User: The target is the fluoroacetyl-CoA-specific thioesterase-like domain-containing protein from Vagococcus.

Target sequence: MYEKEFLVMDTMTAKVMGSGDLPVLATPSLIAAVEETCRDFMKQRLSQEQTSVGVSISCQHLHPTGIGQSFVVKIIEKKFEKRKSEYIFEVADKRTKIAEGTHIRVIVNRQRFMKNLEN

Starting minibinder: GLTERQQWELHQIEMAYLLELFNEAFEEAGGDDDEEIEDQIDARMPRFRERMAAARAALEAQN

Predicted starting complex, target first:
Amino acid sequence: MYEKEFLVMDTMTAKVMGSGDLPVLATPSLIAAVEETCRDFMKQRLSQEQTSVGVSISCQHLHPTGIGQSFVVKIIEKKFEKRKSEYIFEVADKRTKIAEGTHIRVIVNRQRFMKNLEN
Amino acid sequence: GLTERQQWELHQIEMAYLLELFNEAFEEAGGDDDEEIEDQIDARMPRFRERMAAARAALEAQN
Repeated sequence: MYEKEFLVMDTMTAKVMGSGDLPVLATPSLIAAVEETCRDFMKQRLSQEQTSVGVSISCQHLHPTGIGQSFVVKIIEKKFEKRKSEYIFEVADKRTKIAEGTHIRVIVNRQRFMKNLEN
Repeated sequence: GLTERQQWELHQIEMAYLLELFNEAFEEAGGDDDEEIEDQIDARMPRFRERMAAARAALEAQN
């Protein structure tokens, strides 16, 4: 099981992000942590010429987490099909599961993908 | 530029357009040949760039 721990910083809150009024972990910030965790897992399987890009995420954010608290993103299941990978994830803070969902990433050639964006 | 909320919105749009691009590229390539897949991705990137530029411009116009 692959997992990664994060600390809720004030810059990650709904109040600062503008997605809500409260100083609690914003859903966009939680989703970014999920993407980072899946990206880091996939990175270990890729050649130097490859990277992955996120193309889909579905997330239910179930419970709030405050500044100074930690949360852990866990990859529960992984499914690989050609150039796509699908991850089922759960996120928990110290007290409870706070989120769950799915994420899809696609493997691309790093240089060709970046060259196309610049041109 | 864009606010942090708008950058998040643009990221969601980017993912949707990339998913569409990759699904079309994989369908056209038809197989597991890495070079053929990369060629199909390359062919679709100009439209993707145009769509992203339009999306960014639309968000910036809200400010």

Advisor: Every structure here, and every gain, loss or tie, is computed rather than measured.

User: I only have budget for mutants that improve binding. Does F22→Y with M45→S qualify?

Advisor: It doesn't; predicted binding drops sharply. In the parent, F22 on helix 1 rests against the target's strand residues V53, V55, V106 and V108, while M45 on helix 2 meets target F113, N116 and L117. The mutant has no reliable placement. Adding a hydroxyl among valines and shortening the methionine could both weaken hydrophobic packing.

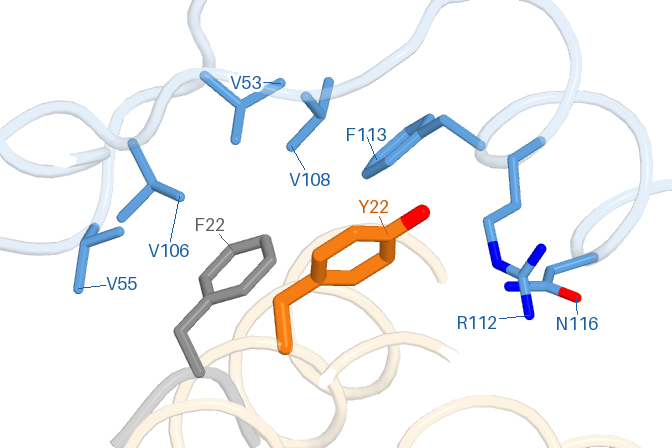
F22→Y near target V53, V55, V106 and V108, with the old side chain gray, the new one orange and target residues blue. These views use one predicted model apiece and draw its polar contacts as dashes; the text goes by what most predictions agree on, which may be fewer bonds.

User: Any binding benefit from M15→W with L19→M?

Advisor: None; it's a large predicted liability. On helix 1, the parent's M15 lies along target G54, V55, S56 and I57, and L19 touches V55. The mutant's position is uncertain. Tryptophan may be too bulky to lie against that strand, though L19→M could contribute.

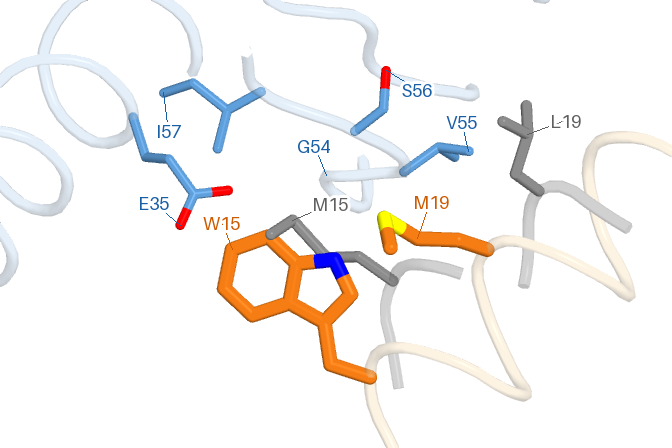
M15→W and L19→M beside target G54 through I57.

User: Tag the F22→V, M45→W mutant: better, worse or tie.

Advisor: Much worse, as predicted, with no trustworthy binding geometry. Valine is hydrophobic but probably too short to span the target's valine patch, while tryptophan may crowd target F113 and L117.

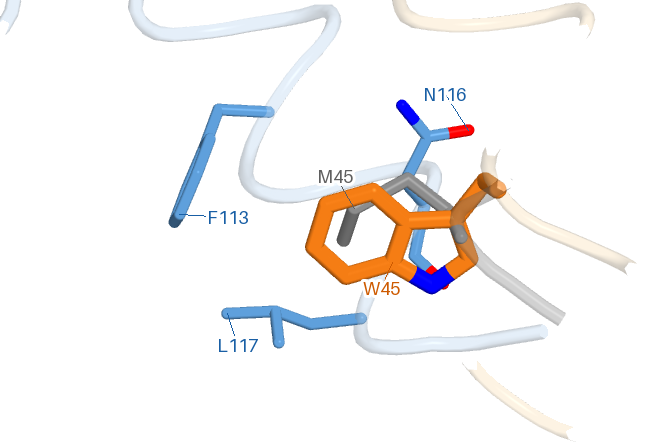
M45→W with target F113, N116 and L117.

User: Could M15→Y with F22→Q strengthen binding?

Advisor: No, it likely weakens it greatly. The mutant cannot be placed with confidence. Glutamine offers a polar amide to the target valines that F22 covers, and tyrosine replaces a flexible chain along the strand with a rigid ring. Either could be responsible.

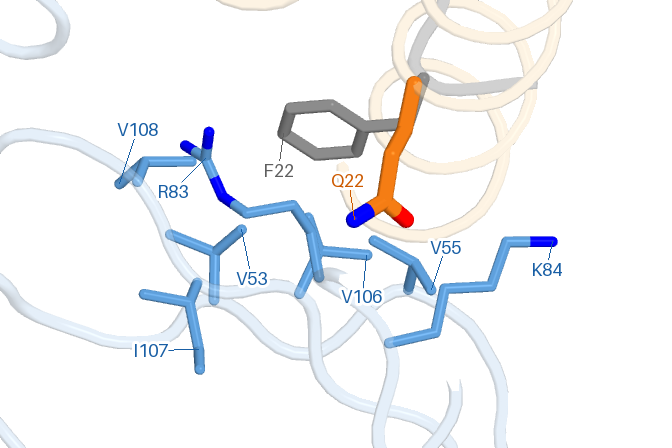
F22→Q overlaid on the parent's pose, near target V53, V55, V106 and V108.

User: Does E4→Y with E35→Q make the cut?

Advisor: It doesn't; predicted binding goes down. Binder E4, early in helix 1, only grazes target V16 and M17, while binder E35 on helix 2 forms a salt bridge with target R112. Neutral glutamine cannot keep that charge pairing, a plausible cost, but the mutant's placement is too uncertain to tell.

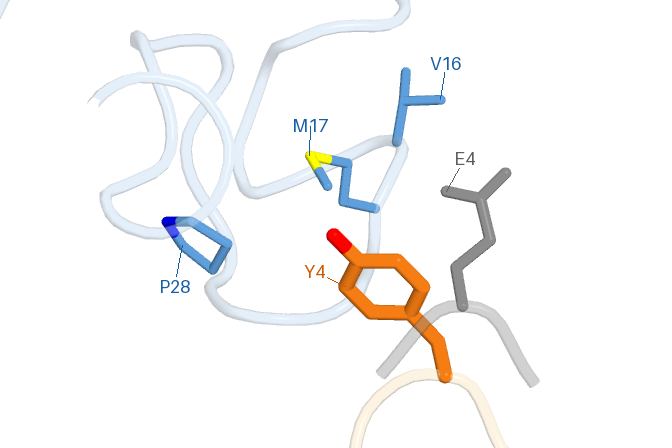
E4→Y near target V16, M17 and P28.

User: Is there anything to gain from W8→F with E38→D?

Advisor: Yes, a large predicted benefit. On helix 1, W8 touches target P28, whereas F8 reaches both P28 and I31, suggesting that the smaller ring fits better. On helix 2, D38 keeps the glutamate's salt bridge to target R83 and its contact with R112, using a shorter side chain. Neither mutation can take sole credit, and this mutant becomes the parent.

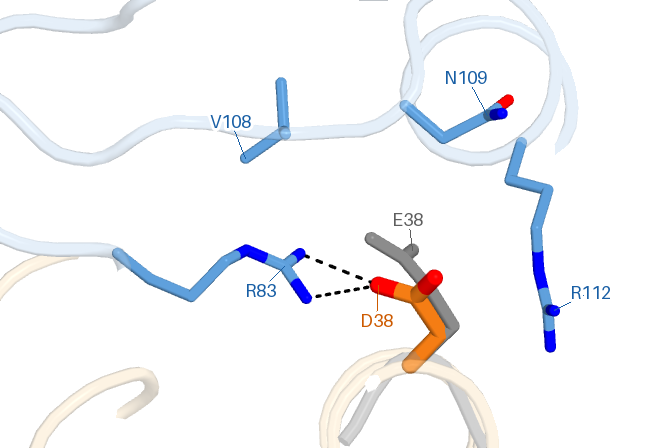
E38→D with target R83, V108, N109 and R112.

User: Better, worse or tie for Q12→M with L19→K?

Advisor: Better, in the prediction. Both sit on helix 1. Q12 only brushes target I57, while M12 settles against it, a natural hydrophobic pairing. K19 keeps leucine's contact with target V55, presumably through the carbon portion of its chain. The I57 contact may explain the gain, though it isn't tested alone. Both mutations carry forward.

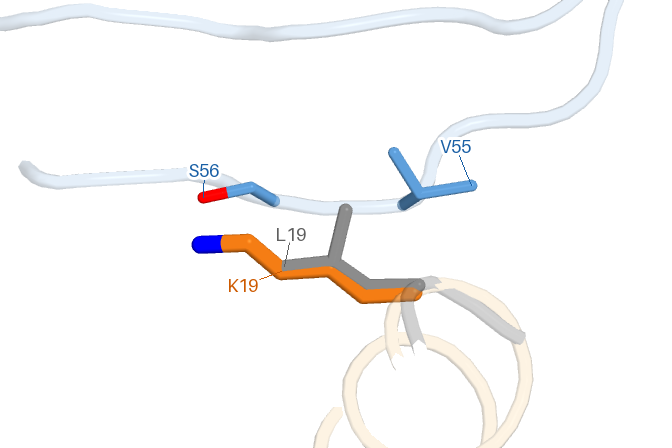
L19→K beside target V55 and S56.

User: Could F22→W with M45→T tighten binding?

Advisor: No, it likely loosens it considerably. Of the four target valines that F22 touches, W22 keeps only V106. T45 loses target F113 and L117 and just skims N116, and binder R49 loses its hydrogen bond to the N116 backbone. The ring seems too large for its site and the threonine too short.

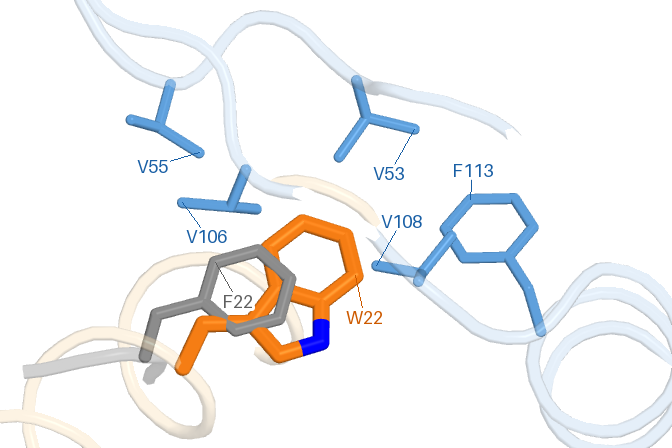
F22→W with target V53, V55, V106, V108 and F113.

User: Would D38→E with F48→N earn a place in my budget?

Advisor: No, predicted binding falls. E38 retains the contacts with target R83 and R112 and adds N109, and binder F26 picks up target V106. On helix 2, however, N48 gives up phenylalanine's contact with target L117, and binder M45 loses L117 too. Uncovering that leucine is a plausible cost, although the return to glutamate may also matter.

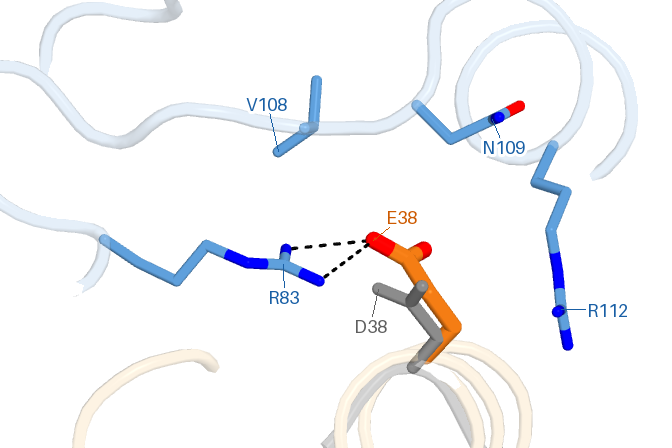
D38→E with target R83, V108, N109 and R112.

User: Any benefit from D34→T with D38→L?

Advisor: None; the predicted harm is large. Both helix 2 aspartates form salt bridges with target R83 in the parent, and neither replacement carries a charge. No dependable arrangement emerges for the mutant, which suggests that R83 needs an acidic partner.

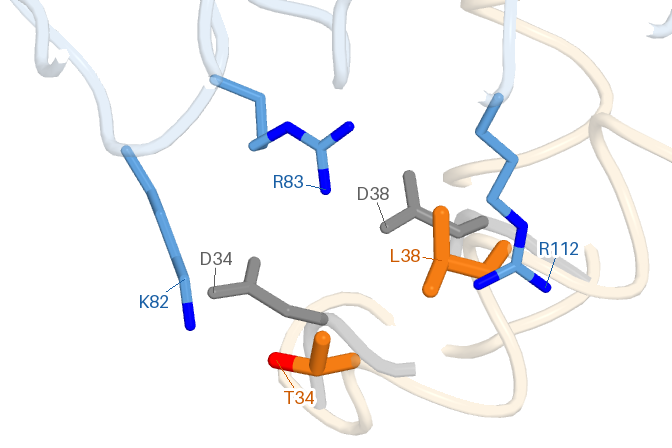
D34→T and D38→L overlaid on the parent's pose, near target K82, R83 and R112.

User: How would you tag M15→F with F26→W?

Advisor: Much worse, by prediction. F15 keeps methionine's strand contacts and adds target E35. On helix 1, F26 leans on target R83 and K84, while W26 trades K84 for V106. Binder D38 gains a salt bridge to target R112, but binder K19 loses V55 and binder I37 loses R83. The extra bulk may displace neighboring contacts.

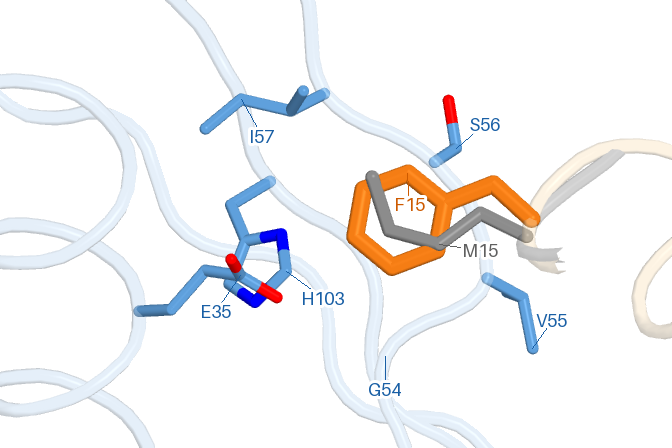
M15→F with target E35, G54 through I57 and H103.

User: Might F22→T with F48→N boost binding?

Advisor: No, it likely reduces it severely, and the mutant's placement is unreliable. Small, polar side chains replace the rings that cover the target's valine patch and L117, probably stripping hydrophobic contact from both helices.

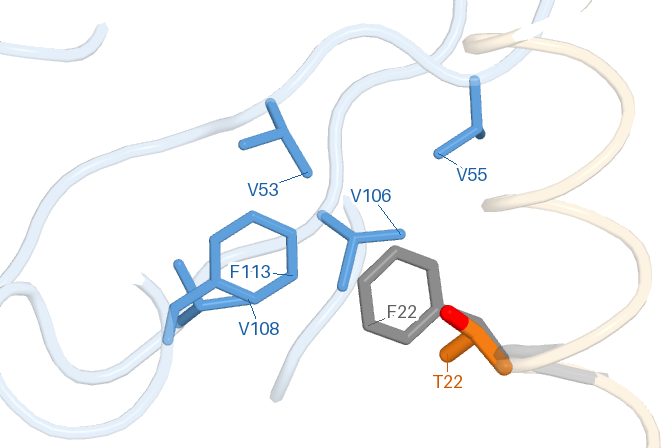
F22→T overlaid on the parent's pose, near target V53, V55, V106, V108 and F113.

User: Is F8→R with M15→Q worth paying for?

Advisor: It isn't; predicted binding falls steeply. Arginine brings a charge to where F8 meets the target's nonpolar P28 and I31, and glutamine is about methionine's length but more polar against the strand. Either mismatch could explain why no convincing complex emerges.

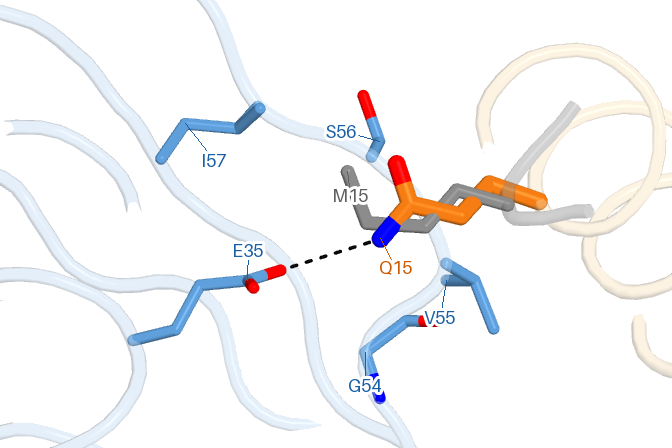
M15→Q near target E35 and G54 through I57.

User: Does binding benefit from M12→I with F22→W?

Advisor: No, that is a major predicted liability, with no clear docking position. Branched isoleucine may not reach target I57 as M12 does. Tryptophan at 22 also accompanied a large drop earlier, so it is a reasonable suspect, though never tested alone.

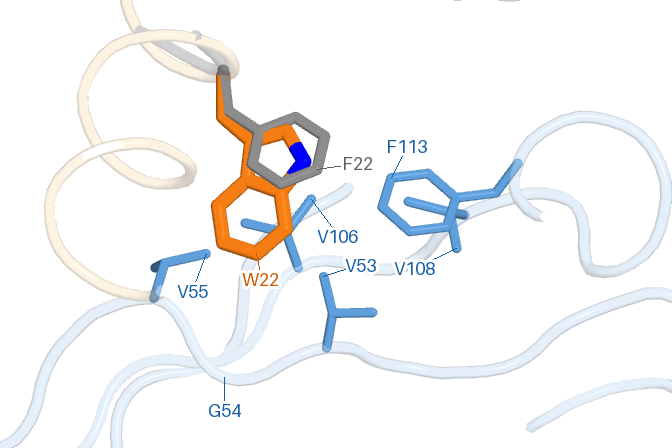
F22→W overlaid on the parent's pose, near target V53, V55, V106 and V108.

User: Tag E4→M with R5→L: better, worse or tie.

Advisor: Better, as computed. At the start of helix 1, M4 keeps the contact with target M17 that E4 makes in the parent. L5 touches target loop residue S19, while the backbone hydrogen bond between R5 and M17 disappears. Nonpolar side chains may suit this edge better than charged ones. The pair carries forward into the new parent.

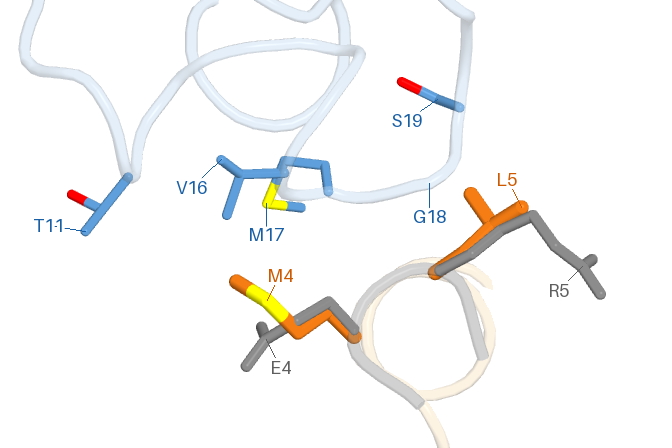
E4→M and R5→L near target V16, M17, G18 and S19.

User: Could M15→I with F26→V improve the binder's grip?

Advisor: No, it likely weakens it. I15 keeps target G54, V55 and S56 but misses I57. V26 has no lasting contact, where F26 reaches target R83, K84 and V106. Binder F22 also leaves V53, V55 and V108 for R83. Binder D32 and D34 gain polar contacts with target K82, apparently too little to compensate.

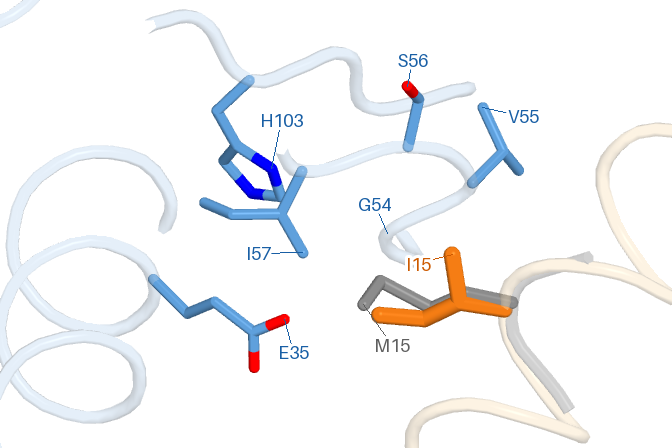
M15→I with target E35, G54 through I57 and H103.

User: On my budget, does M15→R with D34→S qualify?

Advisor: It doesn't; predicted binding is far lower. R15 gains a salt bridge to target E35 and a hydrogen bond to the G54 backbone, and keeps G54 and V55, but loses S56 and I57. S34 holds target R83 by a hydrogen bond instead of a salt bridge, and binder F22 adds target F113. Burying arginine's charge may cost more than its new bonds return.

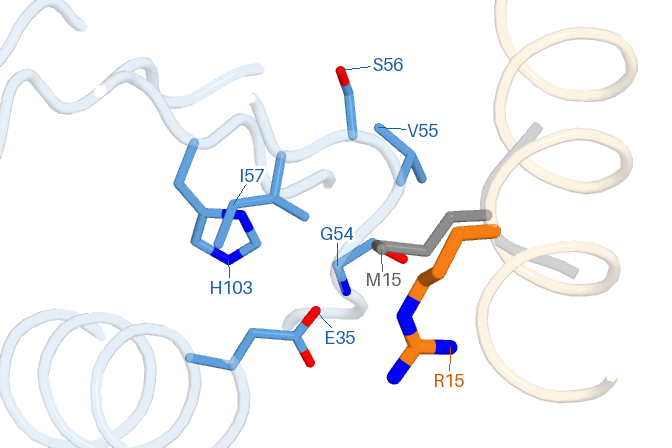
M15→R with target E35, G54 through I57 and H103.

User: Any binding benefit from M15→F with F26→S?

Advisor: None; it's a predicted liability. F15 keeps target G54 through I57 and adds E35 and H103, and binder D34 gains a backbone hydrogen bond to target R83. S26, however, no longer holds R83, K84 or V106. As with valine, a small side chain seems unable to replace that ring.

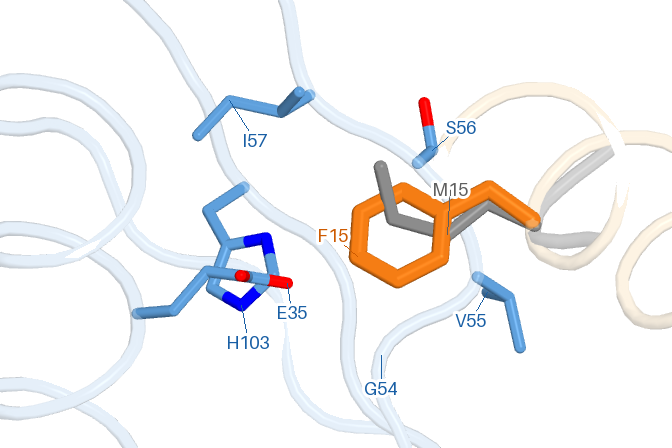
M15→F near target G54 through I57, E35 and H103.

User: Which tag fits M15→F with D34→Q?

Advisor: A predicted tie, so the parent stays. F15 again adds target E35 and H103, while Q34 turns the salt bridge with target R83 into a hydrogen bond. The effects could be small or could cancel. Phenylalanine thus looks tolerable at 15, which points to position 26 as the likelier cause of the other two M15→F losses.

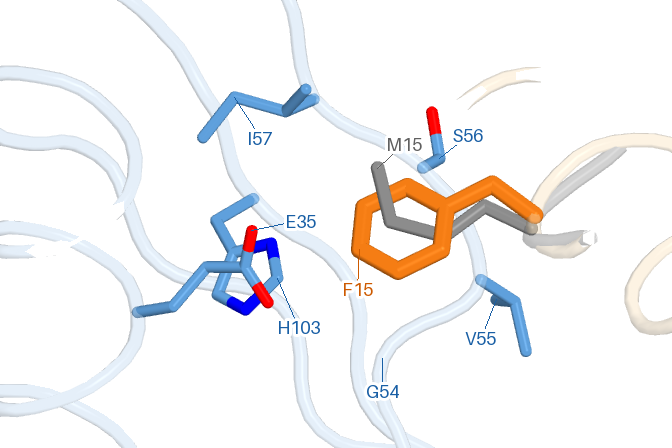
M15→F alongside target E35, H103 and G54 through I57.

User: Which design comes out best overall?

Advisor: The one carrying E4→M, R5→L, W8→F, Q12→M, L19→K and E38→D. It is predicted to bind far better than the start, with a confidently modelled interface.

Its sequence is: GLTMLQQFELHMIEMAYLKELFNEAFEEAGGDDDEEIDDQIDARMPRFRERMAAARAALEAQN

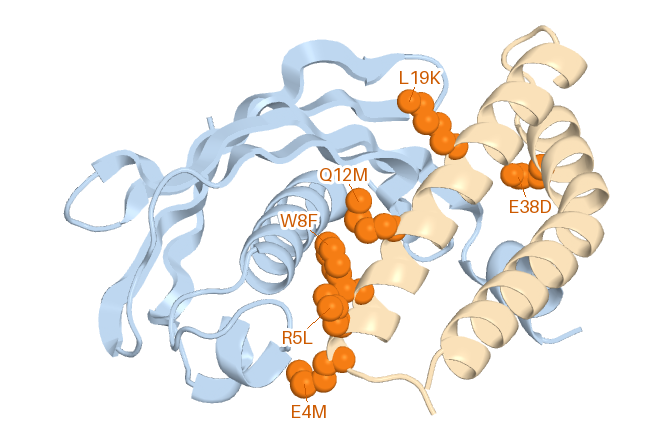
The whole final complex, with the target pale blue, the binder pale orange and side chains that differ from the start as orange spheres.

User: What does this target want from a binder?

Advisor: The predictions favor a well-fitted, largely hydrophobic face on helix 1, though paired mutations make each position's role an inference. Keep F22 on target V53, V55, V106 and V108, and F26 against R83, K84 and V106. Along target G54 through I57, position 15 suits methionine and seems to tolerate phenylalanine. The best design extends this face with F8 on P28 and I31, M12 on I57, M4 on M17 and L5 on S19, and accepts K19 beside V55.

On helix 2, they favor acids facing the target's arginines: binder D34 and D38 for R83, and binder E35, D39 and D42 for R112. Position 34 may accept glutamine. Binder M45, F48 and R49 cover the target helix around F113, N116 and L117, with long or aromatic side chains.

The modelled results argue against tryptophan at 15, 22, 26 or 45, tyrosine at 15 or 22, and small or polar replacements at 22, 26, 45 or 48. Also avoid arginine at 8 or 15, glutamine at 15, and removing both acids that face target R83.